# Changing a minibinder against a Nocardiopsis Mce-associated membrane protein

The target, an Mce-associated membrane protein from Nocardiopsis or possibly one domain of it: MAVTGCATDVSDPVSEPTRTPPALAAPASPSPEELALDAYRGMWGVVVEGSHEGAVGHPDLEEYASGQALELTTAMLHGAVATGEPATDPEVVDSDLTGSPATVSVEDCVDDSTWVVEDENEGMEGGSRLVAATVVANDGEWRVDDLWLESYGSC

The starting binder, 69 residues long: MTKEEIMRRAKELLERSDLTPEERERALFNAEQFYEILVSRNPETGEEIGRRVERFLRYLIRRRERRRR

Structure prediction before any mutation:
């Protein structure tokens, strides 16, 4: 019964000295690009959470956004109640890690068709559009500093 | 202040910047999006909305000018 379930135990020569499973040995510390993507995703997470609650601003926005991005996301959270969430799939398209501040440029095809605002004034048409974000580091804290919204249909 | 006045001032601000015409169009579009968000969900006066739109644009312009250096 050598083929039943446990065949791996006998014919598995260990090429590496490690005995830990390769459970996605993620980097011991995240890269700047990963930290920037985490900040970008965190920003959307707070916006979505606040939108479900009909929040006016949200104290956690400042952990993930600054500058123009903070202005924009704060304005998104001004008491309107929404359901659902935008679909995001952000990608790093450029990095300048030697600047002051260091920056990471992110592009995202955001589909907000399922993120429905209860009290809508036609400001939200729904659909897919390209969002271009600049994430900056200050004292090791990554925050989205600006957001460029393209027209619906741009992606 | 009316939407027309706010957007006219936004356009004037962008025309004084070092942005390319394409960048100005993008920035103006984004300013209008921001205005629509503010007016739809915000009891602020038109003057306050106008100031926020202008601050929004100054952030975008300042970043672009810094990168071009």
């Amino acid at each position: 019964m050598a083929v039943t379930g446990c065949a791996t135990d006998v014919s598995d020569p260990v090429s590496e000295p490690t005995r830990t499973p390769p459970a996605l040995a993620a980097p011991a510390s995240p890269s700047p690009e990963e930290l920037a993507l985490d900040a970008y995703r965190g920003m959307w997470g707070v916006v979505v959470e606040g939108s479900h609650e009909g929040a006016v601003g949200h104290p956690d926005l400042e952990e993930y956004a600054s500058g123009q991005a903070l202005e924009l996301t704060t304005a998104m959270l001004h008491g309107a109640v929404a359901t659902g969430e935008p679909a995001t799939d952000p990608e790093v398209v450029d990095s300048d890690l030697t600047g002051s501040p260091a920056t990471v440029s992110v592009e995202d095809c955001v589909d907000d068709s399922t993120w429905v605002v209860e009290d809508e004034n036609e400001g939200m048409e729904g659909g897919s559009r390209l969002v271009a974000a600049t994430v900056v580091a200050n004292d090791g804290e990554w925050r989205v500093d600006d957001l460029w919204l393209e027209s619906y249909g741009s992606c | 202040m009316t939407k027309e006045e706010i957007m006219r001032r936004a356009k004037e601000l962008l025309e004084r910047s070092d942005l390319t015409p394409e960048e100005r169009e993008r920035a103006l579009f984004n300013a209008e999006q921001f205005y629509e968000i503010l007016v739809s969900r915000n009891p602020e006066t038109g003057e306050e909305i106008g100031r926020r739109v202008e601050r929004f644009l100054r952030y975008l312009i300042r970043r672009r000018e810094r990168r071009r250096r």

The target site combines a helical stretch, including Q68, E71, L72, A75 and M76, with a strand running through D145, D146, W148 and L149 into a loop at E150. The binder covers it with helices 2 and 3.

All structures and binding effects here are computed, and none is measured. Each mutant is made from the incumbent, the best design so far, and compared with it.

## I37V

Problem: Is the I37V mutant predicted to bind the target more strongly?

Solution: No, predicted binding is weaker, so I37 stays. This helix 2 residue rests against target A75 and M76, whereas the mutant has no reliable placement. Valine is one carbon smaller and may not reach that hydrophobic patch.

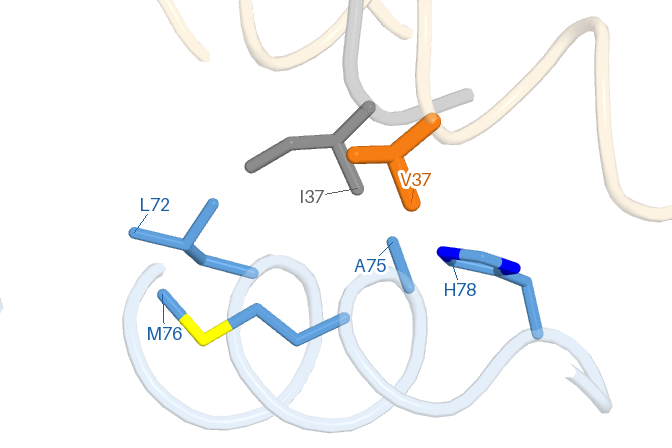
I37V near target L72, A75, M76 and H78, with the old side chain gray, the new one orange and target residues blue. Dashes in these pictures mark polar contacts in a single prediction; the text follows the consensus of the predictions, so the two can differ.

## Q33E

Problem: Could Q33E cost the binder some of its grip?

Solution: No, the predicted grip tightens greatly, and E33 is carried forward. On helix 2, Q33 only grazes target R129 and L149. Glutamate, similar in size but negative, forms a salt bridge with R129, which probably explains the gain.

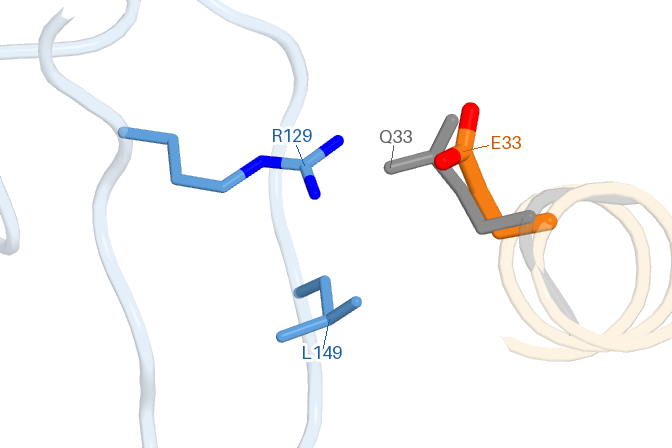
Q33E beside target R129 and L149.

## F29R

Problem: Would F29R be preferred over the incumbent for engaging the target?

Solution: No, the incumbent is predicted to bind far better and stays. Its F29, on helix 2, lies against target L149, E150 and S151, while the mutant finds no convincing fit. Despite the nearby acid, this surface seems to suit a flat ring better than a flexible, charged chain.

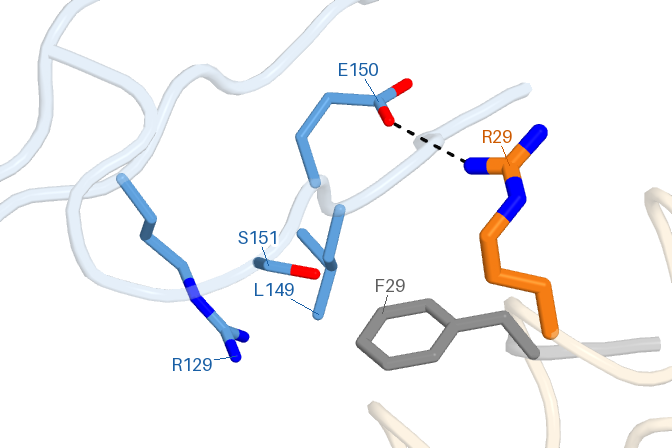
F29R with target R129, L149, E150 and S151.

## I37L

Problem: Is the I37L mutant predicted to bind more strongly?

Solution: Yes, predicted binding is stronger, and L37 is kept. Leucine meets target A75 and M76, just as isoleucine does. It branches farther from the backbone than isoleucine or valine, which may place its bulk better against the patch.

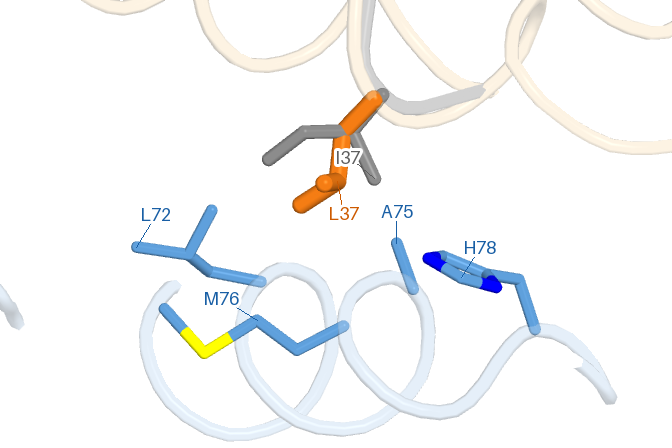
I37L with target L72, A75, M76 and H78.

## R52E and F56W

Problem: Could R52E with F56W cost the binder some grip?

Solution: Yes, the modelled grip loosens sharply, and both changes are dropped. On helix 3, R52 brushes target E71, and F56 sits against target Q68 and L72. The mutant cannot be placed with confidence. Glutamate might repel E71, or tryptophan might be too bulky, but their effects cannot be separated here.

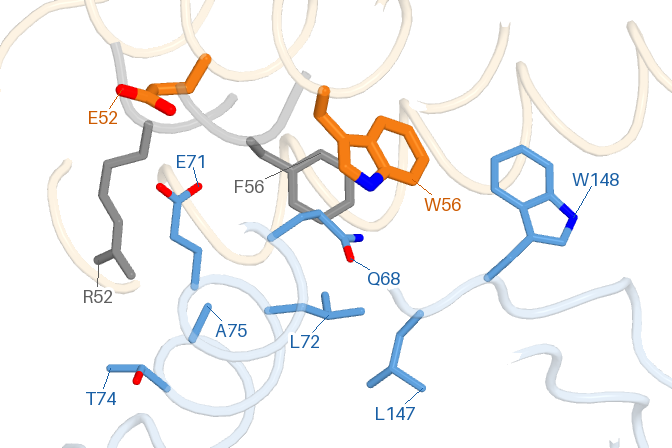
R52E and F56W with target residues including Q68, E71, L72 and W148.

## F56Y

Problem: Would F56Y be preferred over the incumbent?

Solution: No, the incumbent is expected to bind far better, so F56 remains. Its ring contacts target Q68 and L72, and adding a hydroxyl leaves no dependable bound arrangement. The spot may have little room for anything larger or more polar, which would also fit the mutant containing tryptophan.

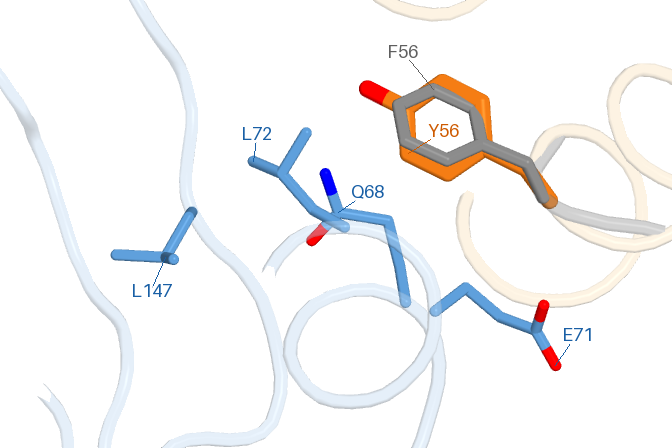
F56Y laid onto the earlier design's pose, with target Q68, E71, L72 and L147.

## R63Q

Problem: Is the R63Q mutant predicted to bind more strongly?

Solution: Yes, computed binding improves, and Q63 joins the incumbent. This helix 3 position trades a salt bridge to target D145 for light contact with target T103, T134, V136, D145 and D146. These contacts do not readily explain the gain, though a shorter, neutral side chain may fit the strands more easily.

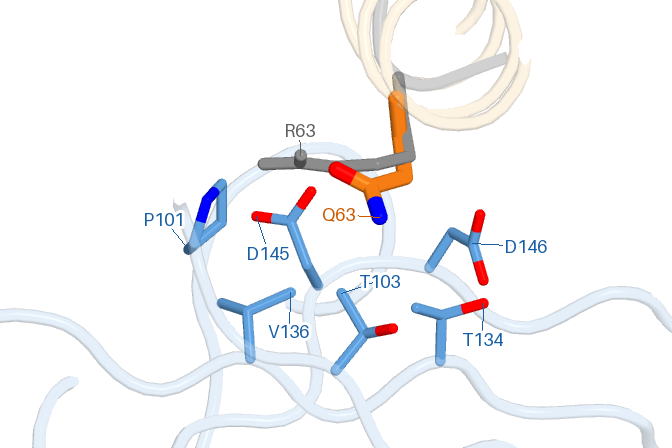
R63Q with target P101, T103, T134, V136, D145 and D146.

## E54L

Problem: Could E54L cost the binder some grip?

Solution: Yes, the predicted grip loosens, so E54 stays. Neither side chain at this helix 3 position holds a steady target contact, but binder R67 loses its hydrogen bond to target S105. The effect may be indirect, through a shift of the helix.

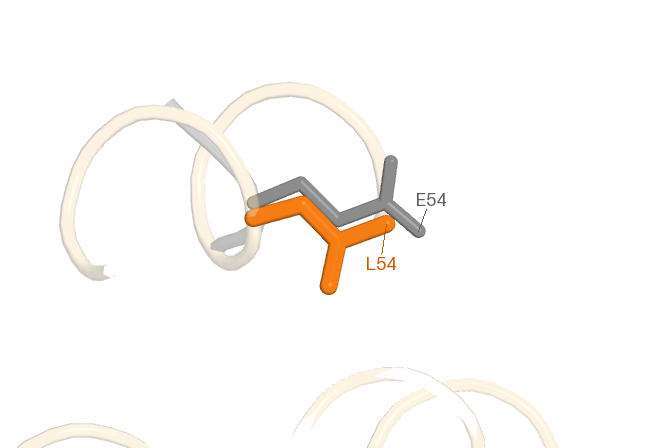
E54L, with no target residue close enough to draw.

## E22D

Problem: Would E22D be preferred over the incumbent?

Solution: No, neither is predicted to bind better, and E22 remains. Neither acid at this helix 2 position steadily touches the target, so shortening the side chain probably matters little.

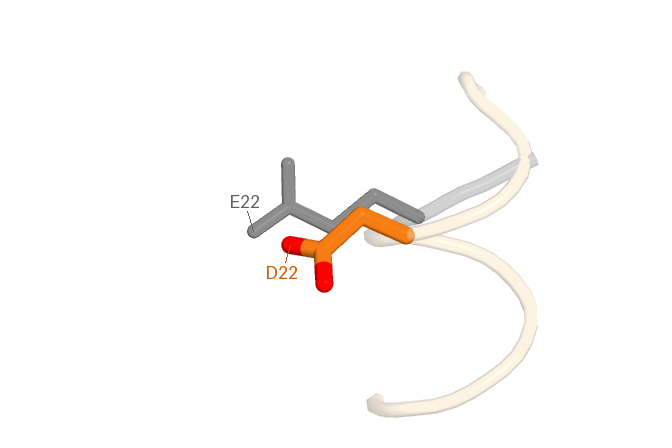
E22D, with no target residue in drawing range.

## R26A

Problem: Is the R26A mutant predicted to bind more strongly?

Solution: No, predicted binding is far weaker, and R26 is retained. From helix 2, it lies against target W148 and forms a salt bridge with target E150. Alanine lacks both the reach and the charge, which likely explains why the mutant has no reliable placement.

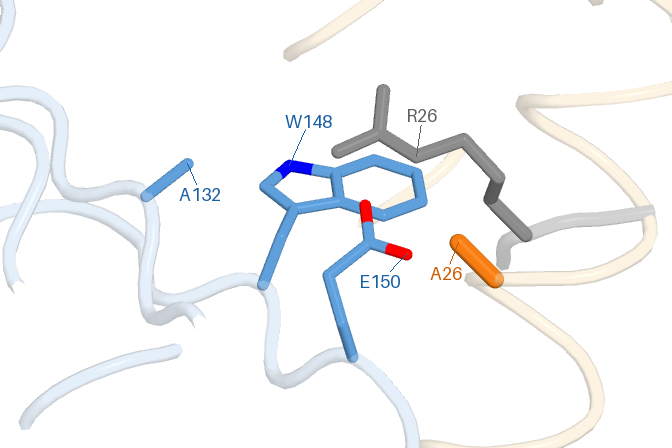
R26A with target A132, W148 and E150.

## S40R and Y59L

Problem: Could S40R with Y59L cost the binder some grip?

Solution: No, the modelled grip tightens, and both changes are kept. On helix 2, S40 has no steady partner, whereas R40 reaches target H78, E120 and M124, forming a salt bridge with E120. On helix 3, L59 keeps tyrosine's contacts with target G67 and Q68 but gives up target E71. Binder Q63 also settles against target D146. Arginine's reach is a plausible benefit, but neither change is tested alone.

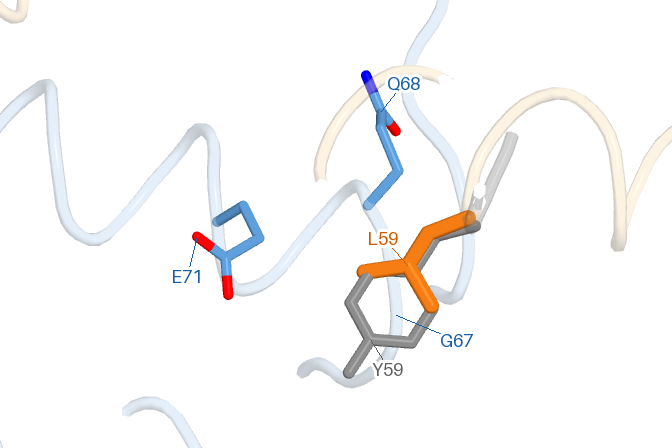
Y59L with target G67, Q68 and E71.

## N30R

Problem: Would N30R be preferred over the incumbent?

Solution: No, the incumbent is predicted to bind far better and keeps N30. At this helix 2 position, both residues contact target W148 and L149 and hydrogen-bond to the L149 backbone. Arginine adds a salt bridge to target E150 but brings its positive charge near target R129. Binder F29 also loses target E150 and S151, and binder Q63 loses target T134. Repulsion and disturbed packing probably outweigh the new bridge.

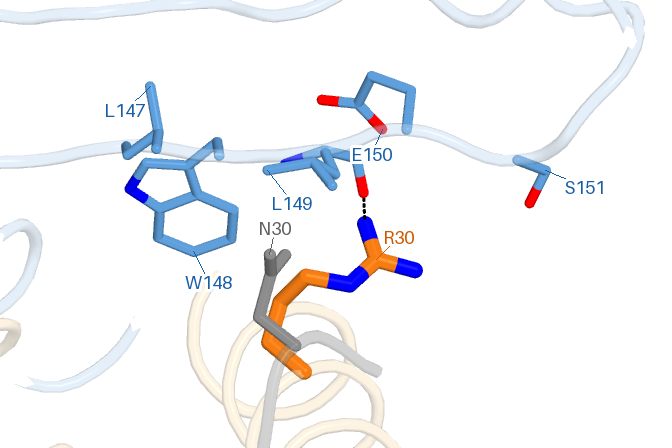
N30R with target L147, W148, L149, E150 and S151.

## G50L

Problem: Is the G50L mutant predicted to bind more strongly?

Solution: No, predicted binding is comparable, so G50 stays. This helix 3 position has no lasting target contact before or after, and the added bulk seems to offer the interface nothing.

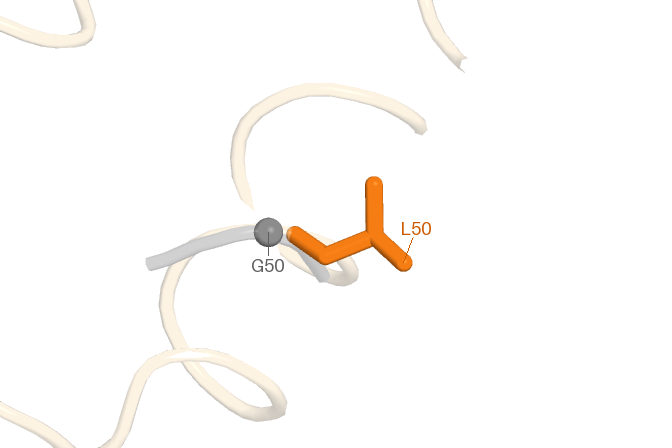
G50L, with no target residue near enough to show.

## V39A

Problem: Could V39A cost the binder some grip?

Solution: No, the predicted grip stays about as before, and V39 remains. Neither residue engages the target steadily from this spot on helix 2. Binder R40 loses its packing against target E120, apparently at little cost.

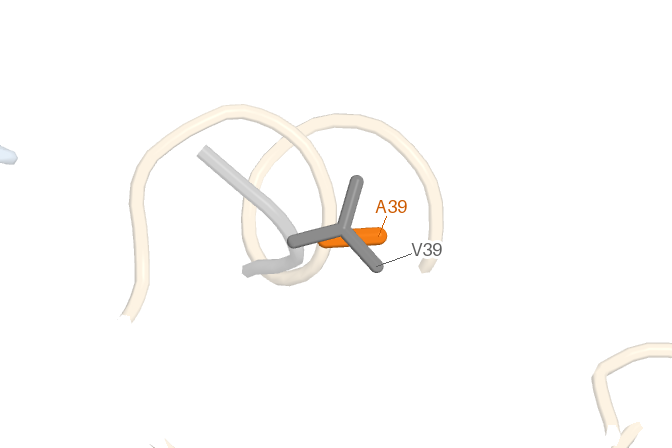
V39A, with no target residue close enough to draw.

## R51E

Problem: Would R51E be preferred over the incumbent?

Solution: No, neither is expected to bind better, so R51 stays. Both side chains lack a steady target partner, which may be why this charge reversal on helix 3 is tolerated.

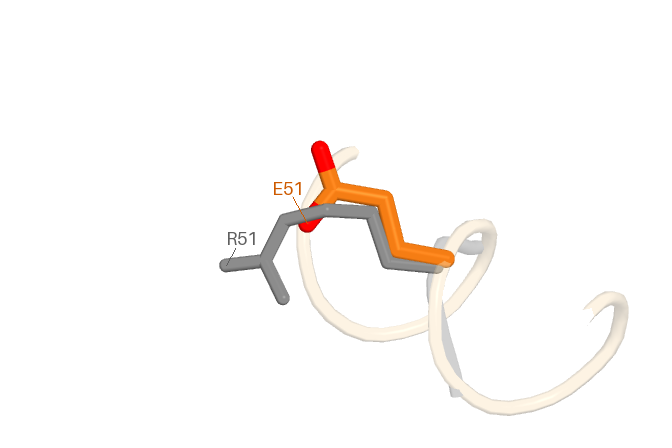
R51E, with no target residue in drawing range.

## T45S

Problem: Is the T45S mutant predicted to bind more strongly?

Solution: No, computed binding is comparable, and T45 is retained. This loop position makes no lasting target contact with either residue. Binder R41 gains a salt bridge to target D119, without evident benefit.

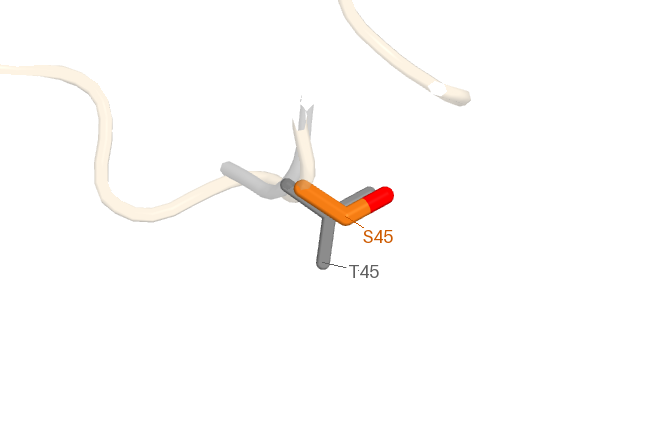
T45S, with no target residue near enough to show.

## The final design

The best design carries Q33E, I37L, S40R, Y59L and R63Q. It is predicted to bind far better than the start, and its interface is modelled with confidence.

Its sequence: MTKEEIMRRAKELLERSDLTPEERERALFNAEEFYELLVRRNPETGEEIGRRVERFLRLLIRQRERRRR

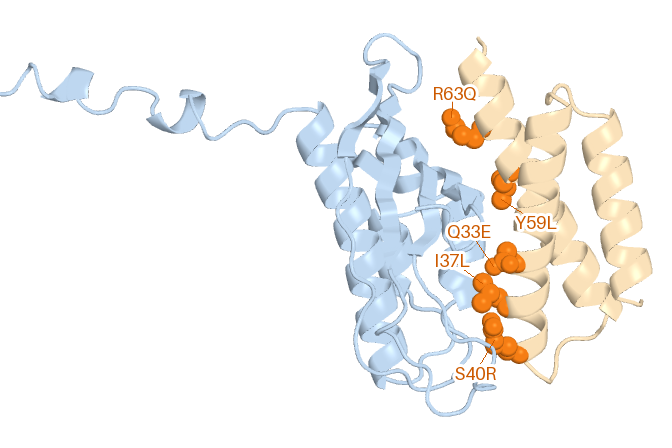
The final complex, with the target pale blue, the binder pale orange and side chains that differ from the start as orange spheres.

## What this target wants from a binder

On binder helix 2, the predictions favor arginine at 26, an aromatic ring at 29 and a compact hydrogen-bonding amide at 30, together covering target W148 through S151. They also favor an acid at 33 facing target R129, and leucine at 37 against target A75 and M76.

On helix 3, they favor phenylalanine at 56 against target Q68 and L72, and glutamine over arginine at 63. Leucine at 59 and arginine at 40, which reaches target E120, are supported as a pair. Binder F34, R55, L60 and R64 also line the modelled interface but are untested.

The predictions argue against shrinking binder residues 26 or 37, placing arginine at 29 or 30, enlarging the ring at 56, or putting leucine at 54. The changes tried at 22, 39, 45, 50 and 51 make little difference. An added salt bridge is no guarantee of better predicted binding, so check the neighboring charges and the packing it may displace.